Designing a nanobody against a Deinococcus helix-turn-helix protein

The surface this nanobody covers is made of helices and neighbouring loops, where arginines lie among prolines and aromatic side chains. It belongs to a helix-turn-helix domain-containing protein from Deinococcus, and the sequence used may be just one domain of that protein. Every structure and binding effect described here comes from computation, and none has been observed in an experiment.

Target sequence: MKTFRPAPEDAPVMLRPSQIVKRYSLPRDRVYRAISSGELPAYDAGSPARPAFLIREAHVEAWLESLRVAPTAPRGNK

Starting nanobody (VHH): DVQLVESGGGLVQPGGSLRLSCAASGDILSIVQMGWYRQAPGKQRELVATISGVGRTYYADSVKGRFTISRDNAKNTVYLQMNSLRPEDTAVYYCNAALPGDDDGLEDYWGQGTLVTVSS

Co-folded model of the target and the binder:
Amino acid sequence: MKTFRPAPEDAPVMLRPSQIVKRYSLPRDRVYRAISSGELPAYDAGSPARPAFLIREAHVEAWLESLRVAPTAPRGNK
Amino acid sequence: DVQLVESGGGLVQPGGSLRLSCAASGDILSIVQMGWYRQAPGKQRELVATISGVGRTYYADSVKGRFTISRDNAKNTVYLQMNSLRPEDTAVYYCNAALPGDDDGLEDYWGQGTLVTVSS
Repeated sequence: MKTFRPAPEDAPVMLRPSQIVKRYSLPRDRVYRAISSGELPAYDAGSPARPAFLIREAHVEAWLESLRVAPTAPRGNK
Repeated sequence: DVQLVESGGGLVQPGGSLRLSCAASGDILSIVQMGWYRQAPGKQRELVATISGVGRTYYADSVKGRFTISRDNAKNTVYLQMNSLRPEDTAVYYCNAALPGDDDGLEDYWGQGTLVTVSS
């Protein structure tokens, strides 16, 4: 017997790599490098032979903060 | 594009060991996963082992406990240590690399294969 239960309202939002690329305007290769290096924690919802990554939205945002570049000196004549 | 070069195949007696190597070159920064597949004559290619960029591994049941996959990230090389070899392990072993494709798909790249023969 199957029963249906709606997800809790505070369930984590999971994103696919393509959604991260589109949502945050990031280079695809950079997102995958971050997953492969472990910089961006990911879940593998695929088969053992065929990865299919899911990423918590909160982890994307934390990772992006870690990439924040300090402003370079203003382009100026001094 | 990625190029994969396998080495280490050969003839070995049952119970023996071999170590296969696969060196990746080219556009290697985007590799998601590397692995080893094998194909015996008259059979379909089957998955043997995989390793992800963070070192997460998978093994087919038929080789678990006997084979070990490992990766040297500095050299972009994966290895397959094959111990306690059996005649049914005889096959051409192919290195595989999975790279990002369109959307969330992956594209597979393959080496040319290295023959492993386990026979008396």

Residues are numbered sequentially along each chain, with no antibody numbering scheme. Swaps are always in the binder, whose three binding loops are CDR1, CDR2 and CDR3, and residues of the other chain are marked "target". Each variant is built on and compared with the current lead, which at first is the starting nanobody.

Variant 1. What does L106Y do in CDR3, where leucine rests against target Arg50 and Pro51? Prediction: binding is improved, and this variant becomes the current lead. Tyrosine keeps that packing and adds a hydrogen bond to the backbone of target Pro51. Binder Leu47 and Thr50 also engage target Pro48, so a closer fit along this loop may explain the gain.

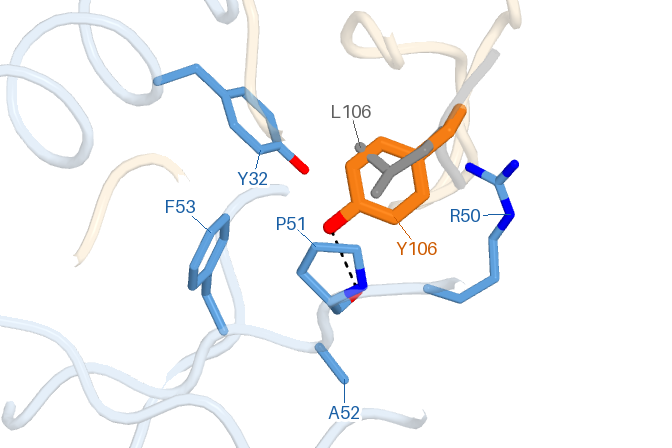
L106Y beside target Arg50 and Pro51, with the old side chain gray, the new one orange and target residues blue. Here and below, any dashes link polar atoms that lie close in one sampled model; the description keeps to bonds found in a majority of the models.

Variant 2. How do G53V, P100R and Y106L fare together? Gly53 in CDR2 grazes target Ser36, Pro100 in CDR3 packs against target Arg28 and Tyr32, and Tyr106 holds target Arg50 and Pro51. Prediction: the variant ranks far worse. No reliable binding pose emerges. A new arginine might be repelled by target Arg28, but the swaps cannot be judged separately.

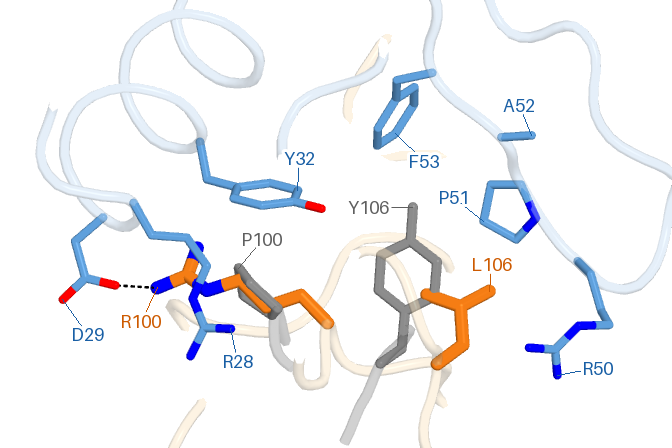
Y106L and P100R with target Arg28, Tyr32, Arg50 and Pro51.

Variant 3. What follows from V32W in CDR1, where valine sits against target Tyr32, Pro51 and Phe53? Prediction: computed binding goes down. Tryptophan keeps target Tyr32 and Phe53 and reaches target Pro17, but gives up target Pro51. The large ring may not settle well with the binder's present neighbouring residues.

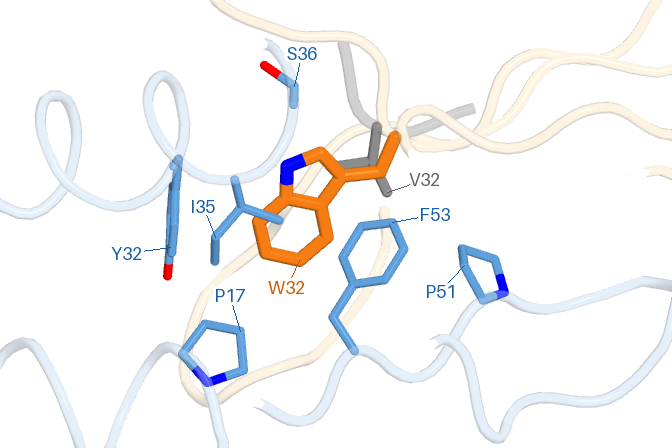
V32W among target Pro17, Tyr32, Pro51 and Phe53.

Variant 4. What is the effect of Y58M in CDR2, where tyrosine lies against target Pro48? Prediction: this one ranks worse. Methionine still touches that proline, but binder Leu47, in the framework, no longer does. Aromatic rings stack well on proline, and a flexible chain is probably a poorer substitute.

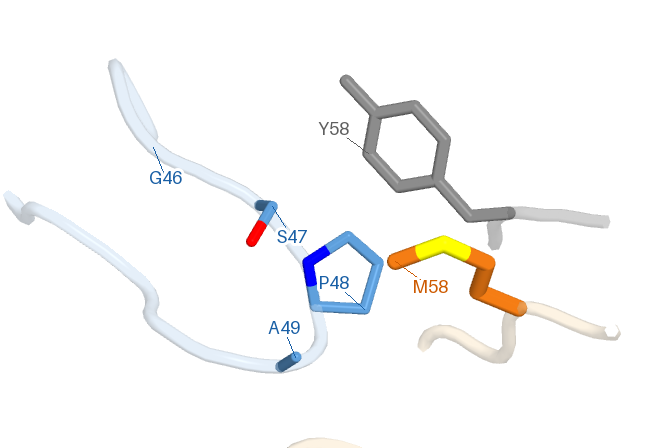
Y58M next to target Pro48 and Ala49.

Variant 5. Does D27M matter, given that this CDR1 aspartate lies near the like charge of target Asp29? Prediction: binding is essentially unchanged, and the swap is not kept. Methionine finds no lasting partner, while binder Ile31 comes to rest on target Asp29. Any repulsion between the aspartates seems to have cost little.

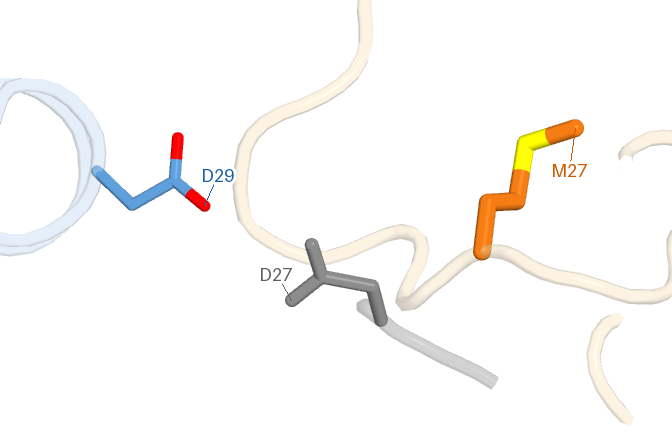
D27M near target Asp29.

Variant 6. What happens with V54I, A98L and Y106L? Val54 in CDR2 skims target Ile35, Ala98 in CDR3 has no stable contact, and Tyr106 packs on target Arg50 and Pro51, hydrogen bonding to the latter's backbone. Prediction: computed binding goes up, and all three swaps enter the current lead. Ile54 makes a backbone-to-backbone hydrogen bond with target Ser36, and Leu98 brushes target Ala49, Arg50 and Pro51. Leu106 packs on that proline and bonds through its backbone to the arginine. The leucines may cover this loop well as a pair, though no single swap can be credited.

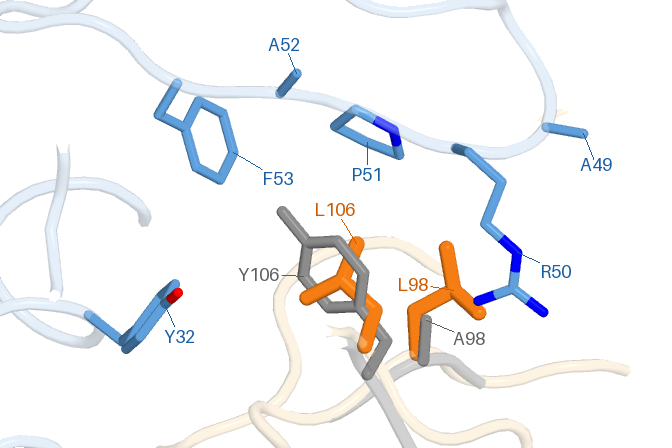
Y106L and A98L along target Ala49, Arg50 and Pro51.

Variant 7. Where do L98D, D103S and L106I take CDR3? Leu98 lightly touches target Ala49 to Pro51, Asp103 grazes target Ser18, Arg28 and Tyr32, and Leu106 engages target Arg50 and Pro51. Prediction: binding is greatly reduced. The complex cannot be modelled with confidence, so contacts offer no explanation. A charge in place of a nonpolar leucine is one possible cause.

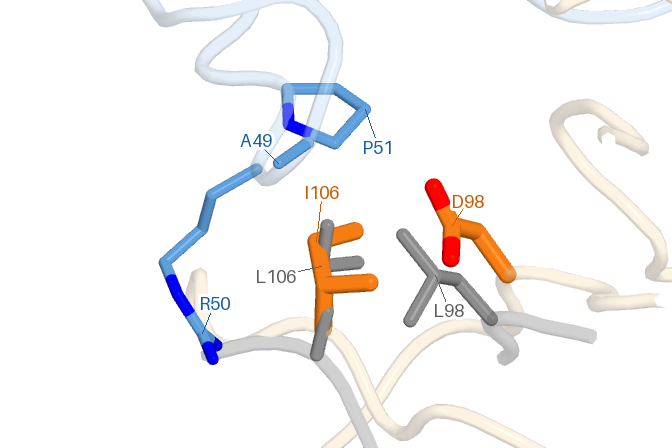
L106I and L98D by target Ala49, Arg50 and Pro51.

Variant 8. How does the binder respond to L29W, I31H and L98I? In CDR1, Leu29 packs on target Arg33 and the Ile31 backbone bonds to target Ser36, while Leu98 skims target Ala49 to Pro51. Prediction: the combination ranks worse. Each new residue repeats its predecessor's contacts, and binder Asp102 even gains a salt bridge to target Arg28. The contacts do not account for the drop.

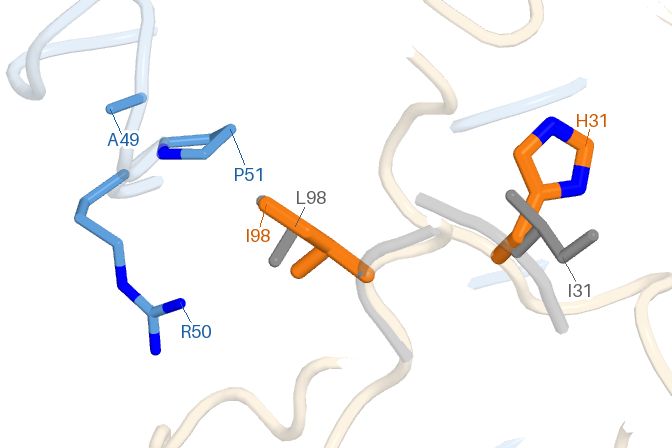
L98I and I31H, shown with target Ala49, Arg50 and Pro51.

Variant 9. What comes of D104S, L106V and D108E in CDR3? Asp104 forms a salt bridge with target Arg16 and hydrogen bonds with the side chain and backbone of target Ser18. Leu106 engages target Arg50 and Pro51, and Asp108 pairs with that same arginine. Prediction: computed binding falls steeply. Glu108 preserves its salt bridge, but Ser104 and Val106 hardly reach the target, and binder Ile31 and Ile54 lose their bonds to target Ser36. The lost Asp104 network is a plausible contributor.

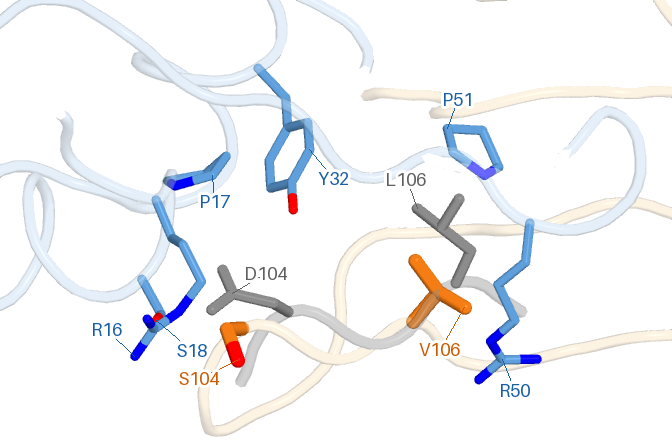
D104S and L106V with target Arg16, Ser18, Arg50 and Pro51.

Variant 10. What do S30K, V32W and D104Q do together? Ser30 in CDR1 grazes target Asp29, Val32 packs on target Tyr32 and Phe53, and Asp104 grips target Arg16 and Ser18. Prediction: this variant ranks far below the current lead. Lys30 forms a salt bridge with target Asp29, and Trp32 extends to target Pro17 and Ser36, but neutral Gln104 barely meets its neighbours. The gains may be too small to offset the missing aspartate.

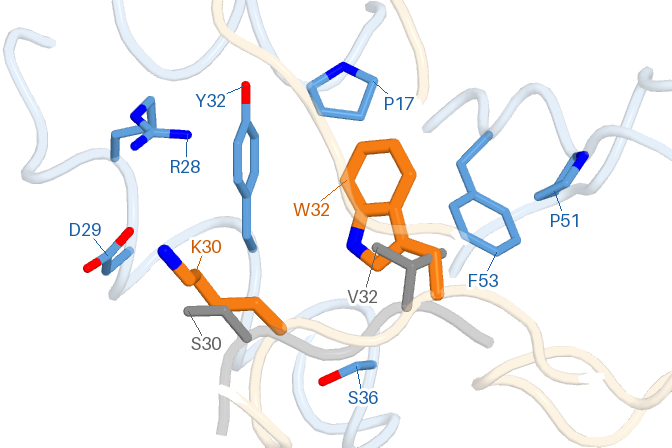
V32W and S30K with target Pro17, Asp29, Tyr32, Ser36 and Phe53.

Variant 11. What results from T50M, Y58V and D104I? In CDR2, Thr50 brushes target Pro48 and Tyr58 packs against it, while Asp104 bonds to target Arg16 and Ser18. Prediction: binding is sharply reduced. No dependable pose is found. Losing both the ring at 58 and the charge at 104 could explain this, although neither is tested alone here.

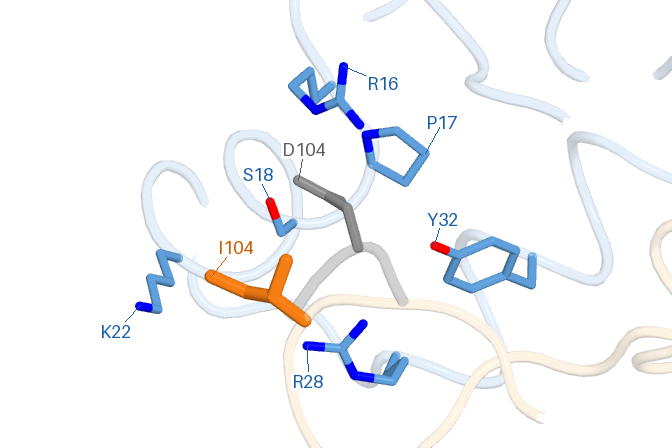
D104I near target Arg16, Pro17 and Ser18.

Variant 12. How does V32T fare, with valine currently against target Tyr32 and Phe53? Prediction: computed binding goes down. Threonine keeps only the contact with target Phe53. It has nearly valine's shape but trades a methyl for a hydroxyl, which suggests that this aromatic patch prefers a nonpolar partner.

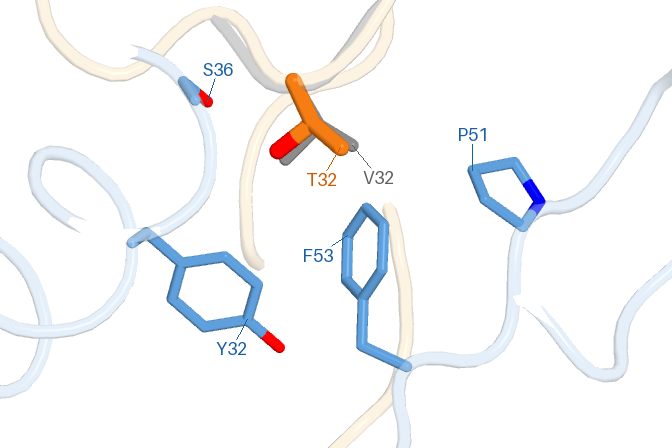
V32T beside target Tyr32 and Phe53.

Variant 13. What does Q33Y change in CDR1, where glutamine hydrogen bonds to the backbone of target Pro48 and packs on target Pro51? Prediction: the variant ranks far worse. Tyrosine stays on target Pro51 but hydrogen bonds to target Asp44 instead. A slim amide that can reach the loop's backbone probably suits this spot better than a rigid ring.

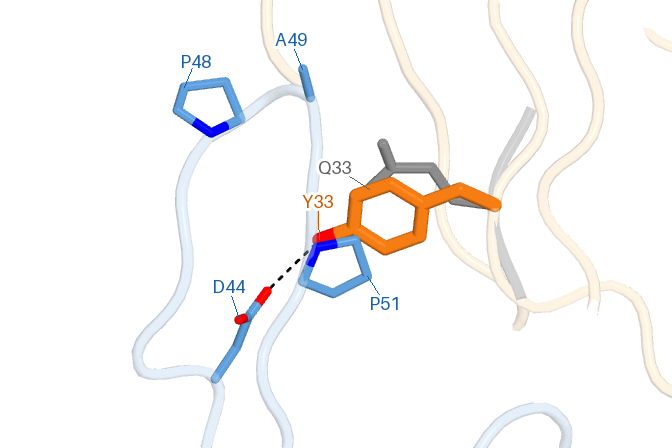
Q33Y with target Asp44, Pro48, Ala49 and Pro51.

Variant 14. What is the effect of D104W alone, at the aspartate bonded to target Arg16 and Ser18? Prediction: there is a large fall in computed binding. Tryptophan makes only glancing contact with either, and binder Ile31 loses its bond to target Ser36. This swap isolates the position, and agrees with the serine, glutamine and isoleucine variants in pointing to a need for a compact, negatively charged hydrogen-bond acceptor.

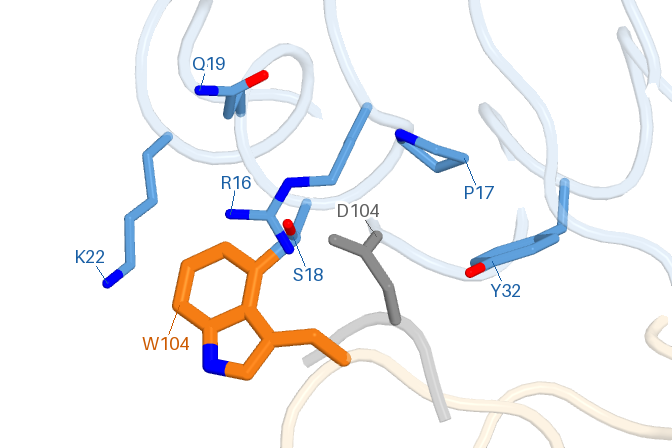
D104W near target Arg16 and Ser18.

Variant 15. What happens with D108A, where the CDR3 aspartate has a salt bridge to target Arg50? Prediction: binding is reduced. Alanine makes no lasting contact, and the backbone of binder Leu106 also lets go of the arginine. The aspartate may hold target Arg50 in position for its other partners.

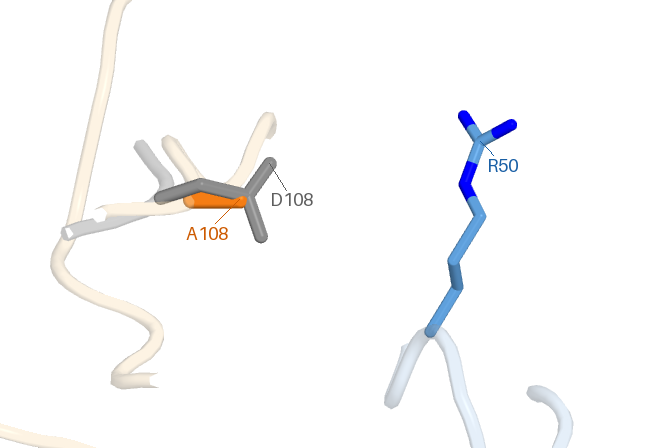
D108A beside target Arg50.

Variant 16. How do I31F, V32W and G101L combine? The Ile31 backbone bonds to target Ser36, Val32 packs on target Tyr32 and Phe53, and Gly101 in CDR3 just touches target Arg28. Prediction: the variant ranks better and becomes the current lead, with all three swaps. Phe31 keeps the backbone bond, and the Leu101 backbone bonds to target Tyr32. Trp32 packs among target Pro17, Tyr32, Ile35, Ser36 and Phe53, and hydrogen bonds to the tyrosine's backbone. Binder Asp27 pairs with target Arg33, while binder Leu29 engages target Ser36 and Ser37. Since V32W alone ranked worse in an earlier lead, the surrounding residues probably decide how well the ring fits.

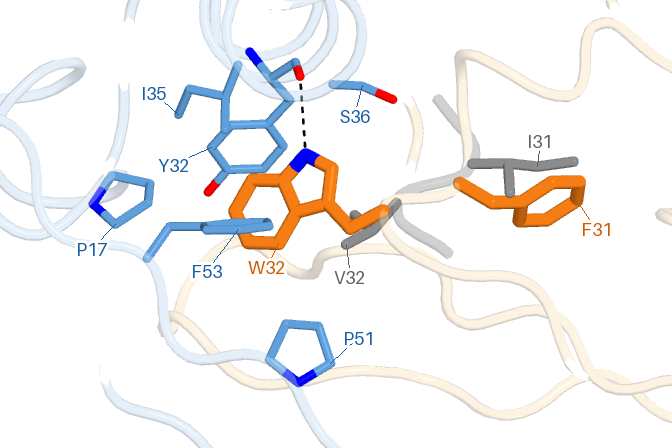
V32W and I31F with target Pro17, Tyr32, Ile35, Ser36 and Phe53.

Variant 17. What does D102E do in CDR3, where aspartate forms a salt bridge with target Arg28? Prediction: computed binding stays about level, so the current lead stands. Glutamate merely packs against the arginine, and the salt bridge from binder Arg56 to target Asp44 also disappears. Neither pairing appears decisive.

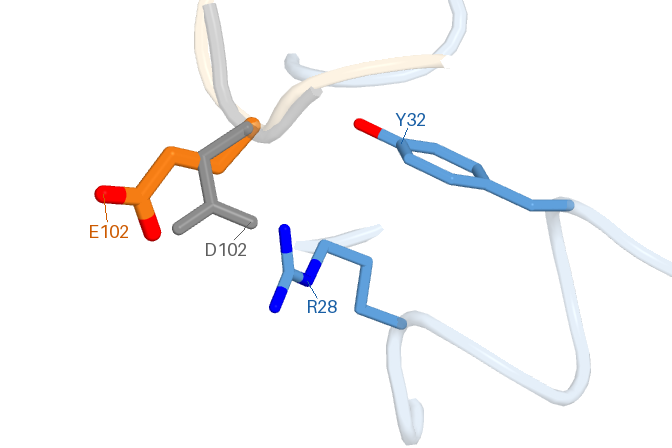
D102E with target Arg28 and Tyr32.

Variant 18. What follows from T50S, Y58G and D108G? Thr50 grazes target Pro48, Tyr58 packs on it, and Asp108 pairs with target Arg50. Prediction: binding is much reduced. Ser50 bonds to the backbone of target Pro48, but the glycines give up the packing and the salt bridge, and CDR1 loses contacts with target Tyr32, Ser36 and Ser37. This fits the earlier single swaps at 58 and 108, although glycine may also loosen the binder itself.

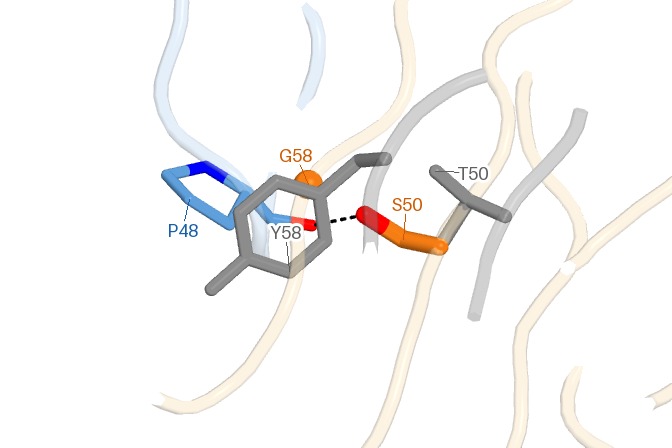
T50S and Y58G by target Pro48.

Variant 19. How does the design fare with W32A, L98A and L106G? Trp32 fills the patch around target Tyr32 and Phe53, Leu98 packs on target Arg50, and Leu106 holds target Arg50 and Pro51. Prediction: it ranks far worse. Ala32 has no steady partner and Gly106 scarcely touches the arginine, though Ala98 still packs on it. The binder shifts, and its Leu29 and Phe31 lose their bonds to target Ser36. Removing so much nonpolar bulk probably unseats it.

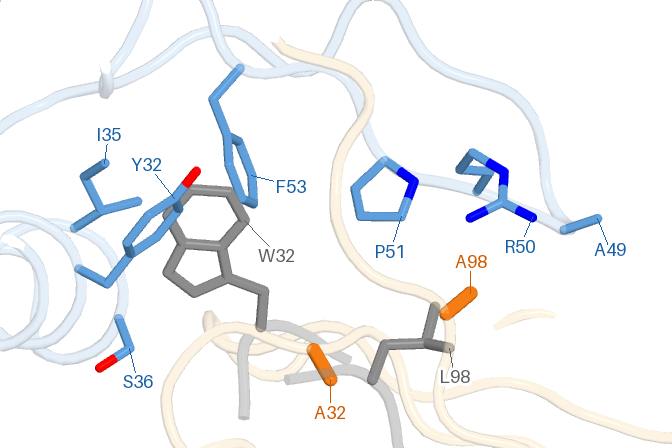
W32A and L98A with target Tyr32, Arg50, Pro51 and Phe53.

The best design overall is variant 16, which ranks far better than the start and has a confidently modelled interface. It carries I31F, V32W, V54I, A98L and G101L, with position 106 back at its original leucine.

Final nanobody: DVQLVESGGGLVQPGGSLRLSCAASGDILSFWQMGWYRQAPGKQRELVATISGIGRTYYADSVKGRFTISRDNAKNTVYLQMNSLRPEDTAVYYCNALLPLDDDGLEDYWGQGTLVTVSS

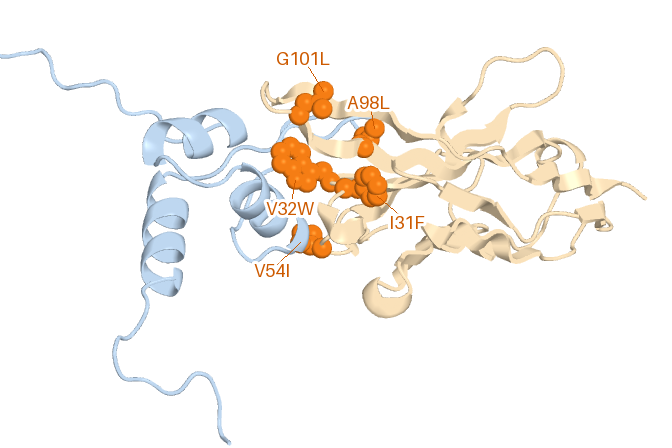
The whole final complex, with the target pale blue, the binder pale orange and side chains that differ from the start as orange spheres.

What does this target want from a binder? The predictions favor acidic side chains facing two of its arginines: above all Asp104, for target Arg16 and Ser18, and then Asp108, for target Arg50. Along the target loop from Pro48 to Pro51, they favor Gln33 for backbone hydrogen bonding, the ring of Tyr58 for packing, and substantial side chains at 98 and 106. Leucine fills both in the best design, though tyrosine at 106 ranked better while 98 was alanine.

For the patch around target Tyr32 and Phe53, the predictions favor a largely nonpolar residue at binder position 32, with tryptophan coming out ahead only alongside Phe31 and Leu101. The CDR1 backbone also bonds to target Ser36 in the best design. Positions 27 and 102 each tolerate the one swap tried.

The predictions argue against removing the charges at 104 and 108, putting tyrosine at 33 or threonine at 32, giving up the ring at 58, or shrinking the nonpolar side chains together. A new salt bridge or hydrogen bond is not enough in itself, since several variants gain one and still rank worse.